Interviewer: The target is the regulatory protein RecX: MAEPNDSQDSVDKATAFAVRLLSRREYARQELAQRLSRKGYGSETREAVLARLEELGYLDESRFVEHFVRSRIDRGSGPLKIRAELMQRGVDGALIDRGLAEADCDFSRLAASVRQRRFGEERPAALEEKARQARFLAQRGFAADHVRTALDVDPAELGLE

The starting minibinder is: MTREERFEALLASLKIQMQVIYEFLRGEHESGKITPEEQERLWQEHLEEQREAIERFLAEDDE

This is the structural model for those sequences.
């Protein structure tokens, strides 16, 4: 019997494990490879399983990115933070950019909504408060233009209720 | 997440914040809303807050 890393038995077990993970949520390719590695599967087994699951459509990075971006927008994250998190998971930059564009999110409006929820309806008048709120929005991953809009533009003009 | 992964996440977040705040303050100055002295002061206050965040992380996880 072959040892556990690259045997046919290992491939079958790794496939079952990976399908179970994918039945619960989407994964980036690198993320799933790491889960297989932590389970003890060798590199040839991991690559064979990942390629098969990609061919069958169980593993799809475009679908993963779409769901990830939507989830982070729903939590009030800005695009710089979303991009950084996806890059950390090994997703190609072009795919990230496409996913953010396809979400068709008005991040200026989102930043204004996030600001309002945290600080209340009135926009800051004093410089020190404006700076504090800008730092909060930066921590949420919004770009400078989104931050400026959130601090300077009347929520009604952005369509917020 | 491991301690090391949490620290890397903190640093990545601070890097984003540095870029955004620098660009934001520059825009406020270029549009005439703040003076160069206010821009410099607010920038230094931001850097101090980042330093404090790093120190809090390191102190919290030293035990």
């Amino acid at each position: 019997m072959a040892e556990p890393n690259d045997s046919q038995d290992s491939v079958d077990k790794a496939t079952a494990f990976a399908v179970r993970l994918l039945s619960r949520r989407e994964y980036a390719r690198q993320e799933l490879a790491q889960r297989l590695s932590r389970k003890g599967y060798g590199s040839e087994t991991r690559e064979a399983v990942l390629a098969r699951l990609e061919e069958l459509g169980y593993l799809d990075e475009s679908r993963f990115v779409e769901h990830f971006v939507r989830s982070r927008i729903d939590r009030g994250s800005g695009p710089l933070k979303i991009r950084a998190e996806l890059m950390q998971r090994g997703v190609d930059g072009a795919l990230i950019d496409r996913g953010l564009a396809e979400a068709d999110c008005d991040f200026s409006r989102l930043a204004a909504s996030v600001r309002q929820r945290r600080f209340g309806e009135e926009r800051p008048a004093a410089l020190e408060e404006k700076a504090r709120q800008a730092r909060f929005l930066a921590q949420r991953g919004f770009a400078a233009d989104h931050v400026r809009t959130a601090l300077d533009v009347d929520p009604a003009e952005l369509g917020l209720e | 997440m491991t301690r090391e992964e949490r620290f890397e996440a903190l640093l990545a977040s601070l890097k984003i914040q540095m870029q955004v705040i620098y660009e934001f303050l520059r825009g406020e100055h270029e549009s005439g809303k703040i003076t160069p002295e206010e821009q410099e002061r607010l920038w230094q206050e931001h850097l101090e807050e980042q330093r404090e965040a790093i120190e809090r992380f390191l102190a919290e996880d030293d035990e």

All structures and binding changes discussed here are computed predictions, not measurements.

The first round is Val20Leu/Glu28Asn, in the binder's first helix. Val20 rests on target Ala138 and Ala143, while Glu28 forms salt bridges with target Lys130 and Arg148, near Asp152. How does the variant bind compared with the start?

Designer: It is predicted to bind far more weakly, with no reliable pose. Leucine may fit poorly, or asparagine may forfeit the salt bridges, but I can't separate the two. The starting design remains the current lead.

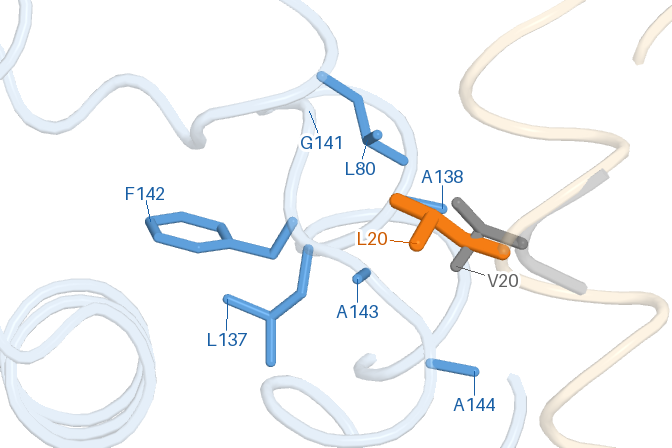
Val20Leu, overlaid on the earlier pose near target Leu80, Ala138 and Ala143, with the old side chain gray, the new one orange and target residues blue. Only one of the repeated predictions is pictured each time, with dashes for its possible hydrogen bonds; some don't hold up in repeat predictions, and the text doesn't count them.

Interviewer: Which direction does binding move with Val20Ala alone, at that same spot against target Ala138 and Ala143?

Designer: Sharply downward, in the prediction. Alanine only grazes target Ala138, Phe142 and Ala144, so its methyl group is probably too small to fill this nonpolar patch.

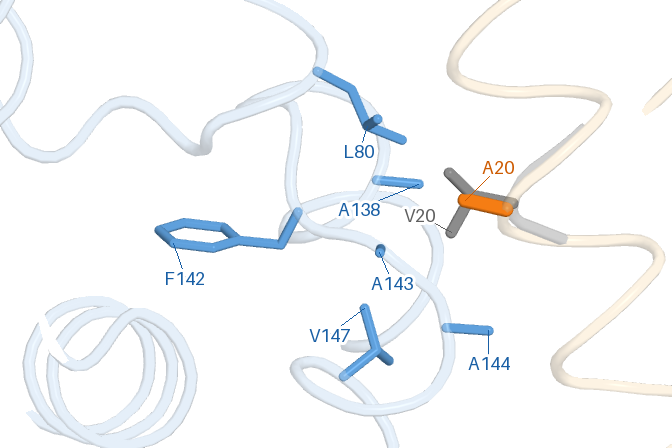
Val20Ala beside target Ala138, Phe142, Ala143 and Ala144.

Interviewer: Glu38, in the binder's second helix, lies against target Leu127. Before I order Glu38Lys, does it hurt binding?

Designer: Yes, predicted binding suffers badly. Lysine still touches Leu127, so the contacts don't explain the loss. A positive charge may be unwelcome on a target face bearing several basic residues.

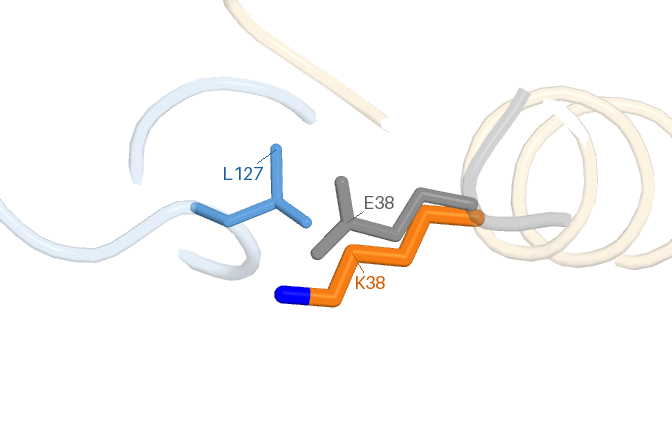
Glu38Lys beside target Leu127.

Interviewer: Glu38Arg replaces the same neighbor of target Leu127. How does it compare with the current lead?

Designer: Its modelled binding is much weaker, and its placement is uncertain. This is another charge reversal, which fits the electrostatic idea without proving it.

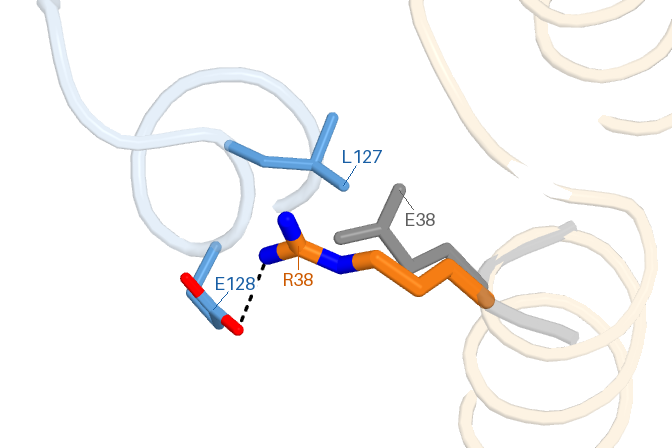
Glu38Arg with target Leu127 and Glu128.

Interviewer: Binder Gln17, in the first helix, touches target Ala138 and Gln139. Binder Leu42, in the second, touches target Leu127 and Ala131. Which way does Gln17Tyr/Leu42Phe move binding?

Designer: Steeply downward, by prediction, and no dependable pose emerges. The aromatic rings may crowd the interface, though either replacement could be responsible.

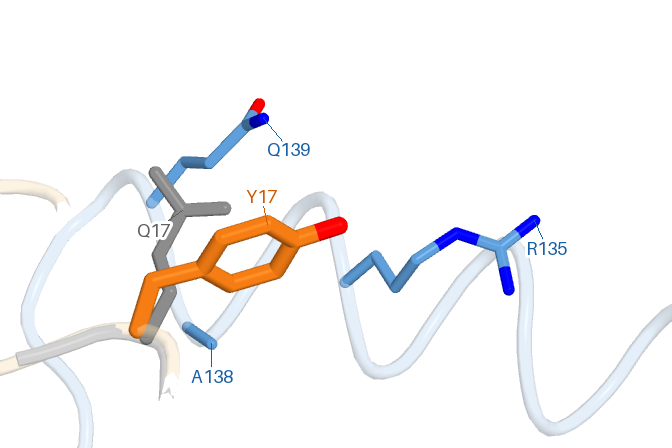
Gln17Tyr with target Arg135, Ala138 and Gln139.

Interviewer: Glu28Asp shortens the side chain that bridges to target Lys130 and Arg148. Does it hurt?

Designer: Yes, computed binding suffers. Both salt bridges survive, target Asp152 stays close, and binder Lys33 now sits near the like-charged target Arg148. Aspartate's shorter reach may give the bridges poorer geometry.

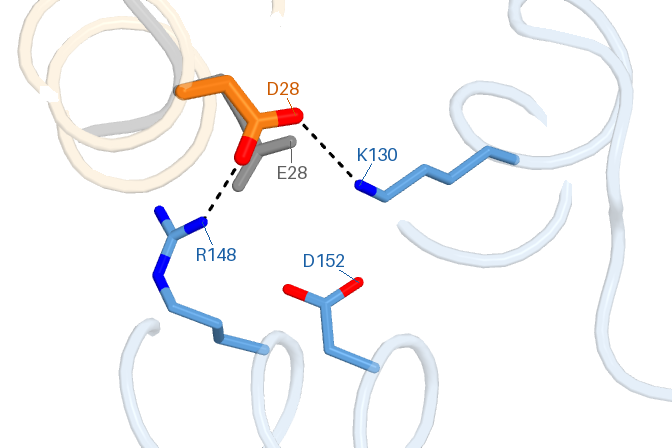
Glu28Asp with target Lys130, Arg148 and Asp152.

Interviewer: Describe the binding of Glu38Leu, which makes the residue against target Leu127 nonpolar.

Designer: It is expected to be far weaker than the current lead's, although leucine keeps that contact. Added positive charge therefore can't explain every loss here. Perhaps the position needs a polar tip.

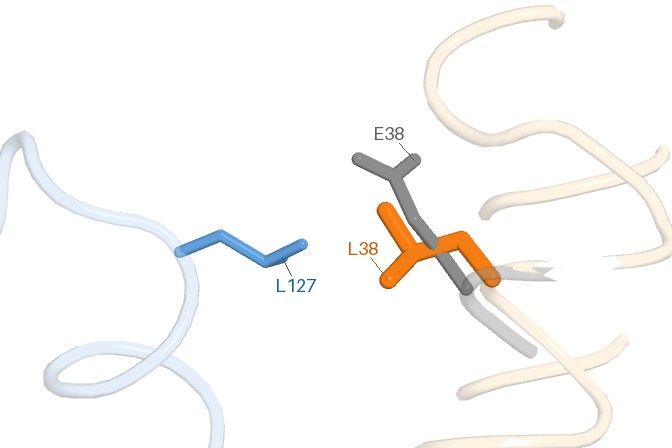
Glu38Leu next to target Leu127.

Interviewer: Phe24, in the binder's first helix, nestles among target Ala134, Val147, Arg148 and Leu151, with a backbone hydrogen bond to Arg148. Where does binding go with Phe24Gly?

Designer: Far downward in the prediction, with no trustworthy pose. Losing the ring probably empties a hydrophobic pocket, and glycine also tends to destabilize helices.

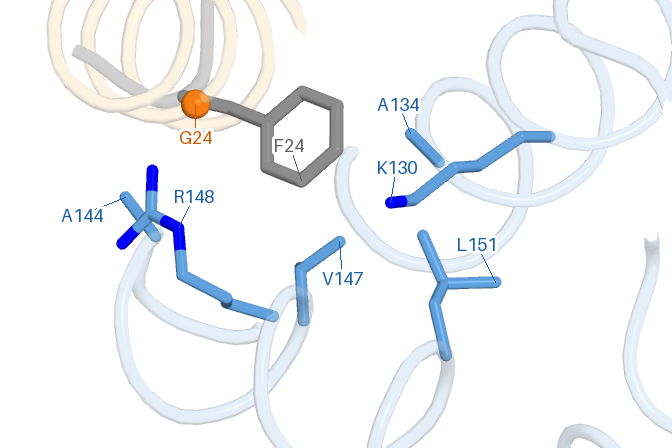
Phe24Gly, overlaid on the earlier pose, among target Ala134, Val147, Arg148 and Leu151.

Interviewer: Val20Ile enlarges the valine on target Ala138 and Ala143. Before it goes on the order sheet, does it harm binding?

Designer: No, it's predicted to be essentially neutral. Isoleucine keeps Ala138 and trades Ala143 for target Leu80, Gly141 and Phe142. Branched like valine, it seems to fill the space equally well. Valine stays.

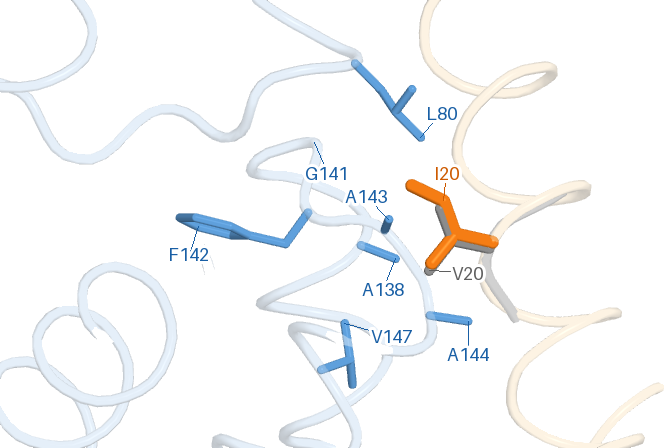
Val20Ile among target Leu80, Ala138, Gly141 and Phe142.

Interviewer: How does Gln17Arg compare, replacing the glutamine that lies on target Ala138 and Gln139?

Designer: It is modelled to bind about as the current lead does. Arginine touches the same residues, suggesting that another long, flexible side chain can do the job. It isn't carried forward.

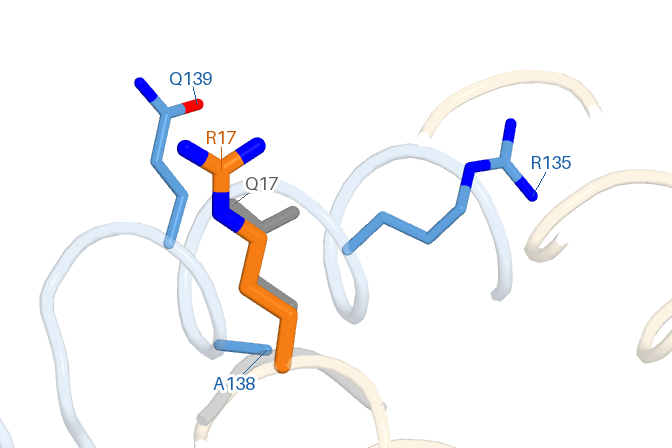
Gln17Arg with target Arg135, Ala138 and Gln139.

Interviewer: Phe24Trp changes the ring held by target Ala134, Val147, Arg148 and Leu151. Which direction does binding move?

Designer: Upward, the prediction says. Tryptophan retains those contacts and the backbone hydrogen bond, and also reaches target Lys130 and Ala131. Its larger ring probably fills the pocket more completely, outweighing any cost from binder Lys33 now lying near target Arg148. This variant becomes the current lead.

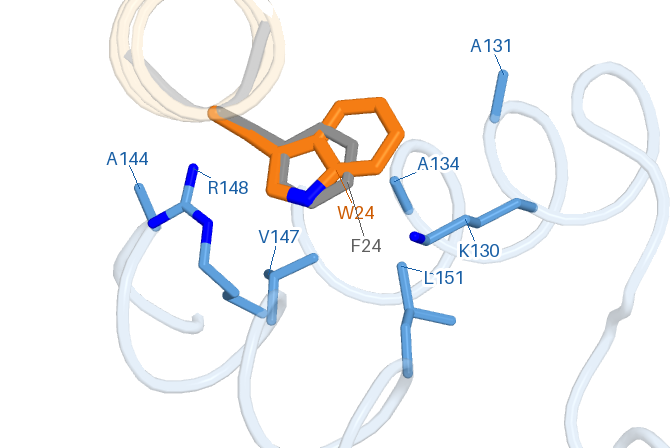
Phe24Trp among target Lys130, Ala131, Ala134, Val147, Arg148 and Leu151.

Interviewer: His29Asn/Glu60Ser alters a residue in each binder helix, neither in lasting contact with the target. Does binding suffer?

Designer: No, the computed effect is about neutral. The new residues don't engage the target either, which is presumably why. The current lead is unchanged.

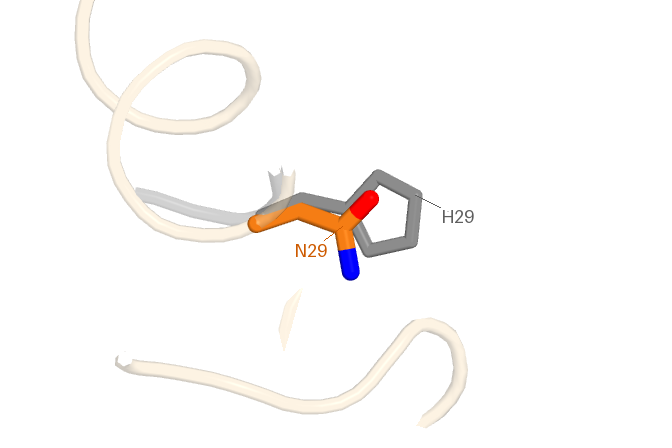
His29Asn, with no target residue near enough to draw.

Interviewer: Arg26, in the binder's first helix, also lacks a consistent target partner. Describe how Arg26Lys binds.

Designer: Much like the current lead, by prediction. Lysine keeps the charge and likewise finds no partner, so the interface probably sees little difference. Arginine stays.

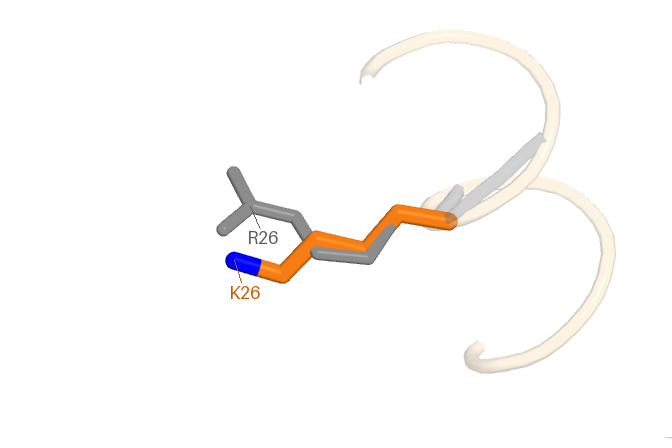
Arg26Lys, with no target residue within drawing range.

Interviewer: Which way does binding go with Gln17Trp/Glu28Trp? The glutamine touches target Ala138 and Gln139, and the glutamate pairs with target Lys130 and Arg148.

Designer: Predicted binding falls a long way, and the pose is unresolved. Tryptophan cannot form those salt bridges, and either bulky ring might clash, so the blame can't be assigned to one replacement.

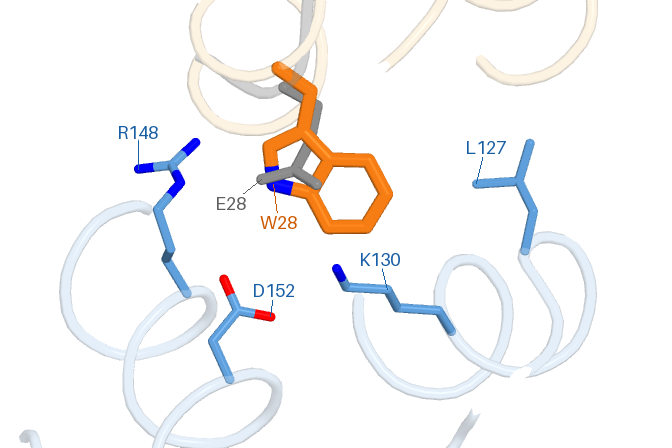
Glu28Trp, overlaid on the earlier pose, near target Leu127, Lys130, Arg148 and Asp152.

Interviewer: Neither Ala12, in the binder's first helix, nor Trp43, in its second, keeps in touch with the target. Before I order Ala12Ile/Trp43Phe, does it hurt?

Designer: No, it's actually predicted to help. Ile12 reaches target Gln88, Phe43 makes no regular target contact, and binder Lys33 is no longer close to target Arg148. The added packing is a plausible cause, but neither replacement appears alone. Both join Trp24 in the current lead.

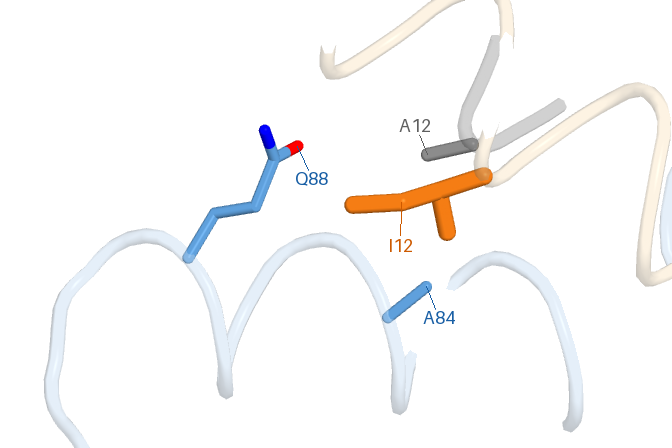
Ala12Ile with target Ala84 and Gln88.

Interviewer: Glu49, in the binder's second helix, lies along target Arg135 and forms a salt bridge with it. How does Glu49Asp compare?

Designer: Its expected binding matches the current lead's. Aspartate loses the packing but keeps the bridge, suggesting that charge matters more than length here. Glutamate is retained.

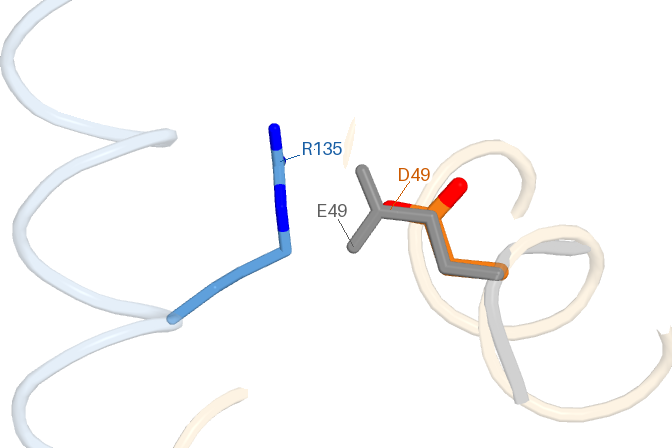
Glu49Asp beside target Arg135.

Interviewer: Lys33, in the binder's loop, pairs with target Asp152 but sits near target Lys130. Where does Lys33His take binding?

Designer: Nowhere; the prediction stays about flat. Histidine has no lasting target contact, so losing an attraction and a repulsion together may cancel out. Lysine stays.

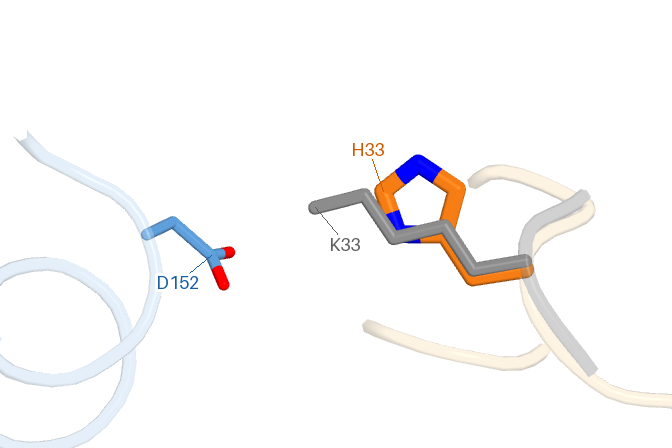
Lys33His near target Asp152.

Interviewer: Ile34, also in the binder's loop, leans on target Leu127. Would Ile34Lys hurt binding?

Designer: Yes, modelled binding suffers greatly, leaving no clear pose to inspect. A charged side chain is probably a poor substitute for isoleucine's hydrophobic cover over that leucine.

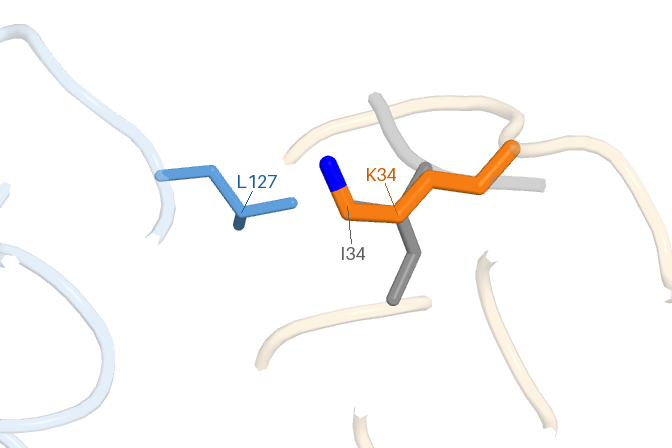
Ile34Lys, overlaid on the earlier pose, beside target Leu127.

Interviewer: Glu38Gln removes the charge from the glutamate against target Leu127. How does that variant bind?

Designer: About as the current lead does, in the prediction, so it isn't adopted. Glutamine still touches Leu127, and the negative charge appears dispensable. Given the losses with lysine, arginine and leucine, I infer a preference for a polar, glutamate-shaped side chain without positive charge, though the contacts don't show why.

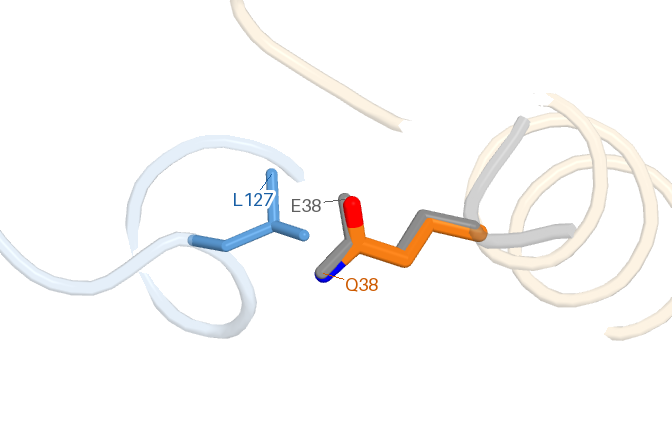
Glu38Gln beside target Leu127.

Interviewer: Which design comes out best overall?

Designer: The one carrying Ala12Ile/Phe24Trp/Trp43Phe. It is predicted to bind far better than the start, with a confidently modelled interface.

Its sequence is: MTREERFEALLISLKIQMQVIYEWLRGEHESGKITPEEQERLFQEHLEEQREAIERFLAEDDE

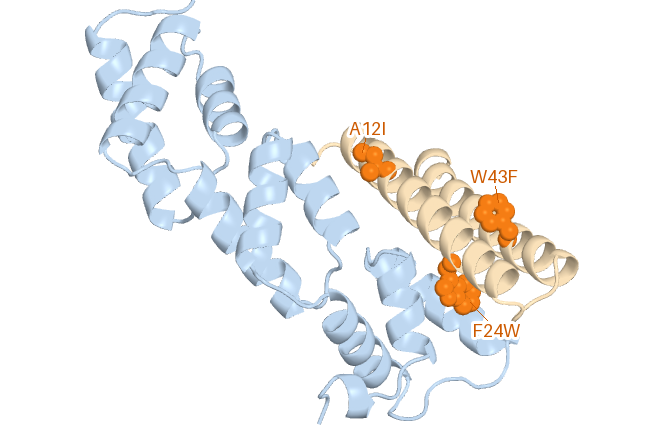
The final complex, with the target pale blue, the binder pale orange and the Ala12Ile/Phe24Trp/Trp43Phe side chains as orange spheres.

Interviewer: What does this target want from a binder?

Designer: The predictions favor a well-filled hydrophobic center on the binder's first helix. That means a large aromatic at position 24, preferably tryptophan, against target Ala134, Val147 and Leu151, and valine or isoleucine at 20 against target Ala138. Isoleucine at 12, reaching target Gln88, is favored together with phenylalanine at 43.

Around target Leu127, they favor keeping binder Ile34, with glutamate or glutamine at 38. Binder Ile21 and Leu42 add nonpolar packing, though neither is varied alone. For charge pairing, binder position 28 does best with glutamate reaching target Lys130 and Arg148, while either acid at 49 serves target Arg135.

They argue against shrinking binder positions 20, 24 or 28, placing lysine at 34, or placing lysine, arginine or leucine at 38. Aromatics at 17, 28 and 42 also deserve caution, although their predicted losses come only from paired replacements.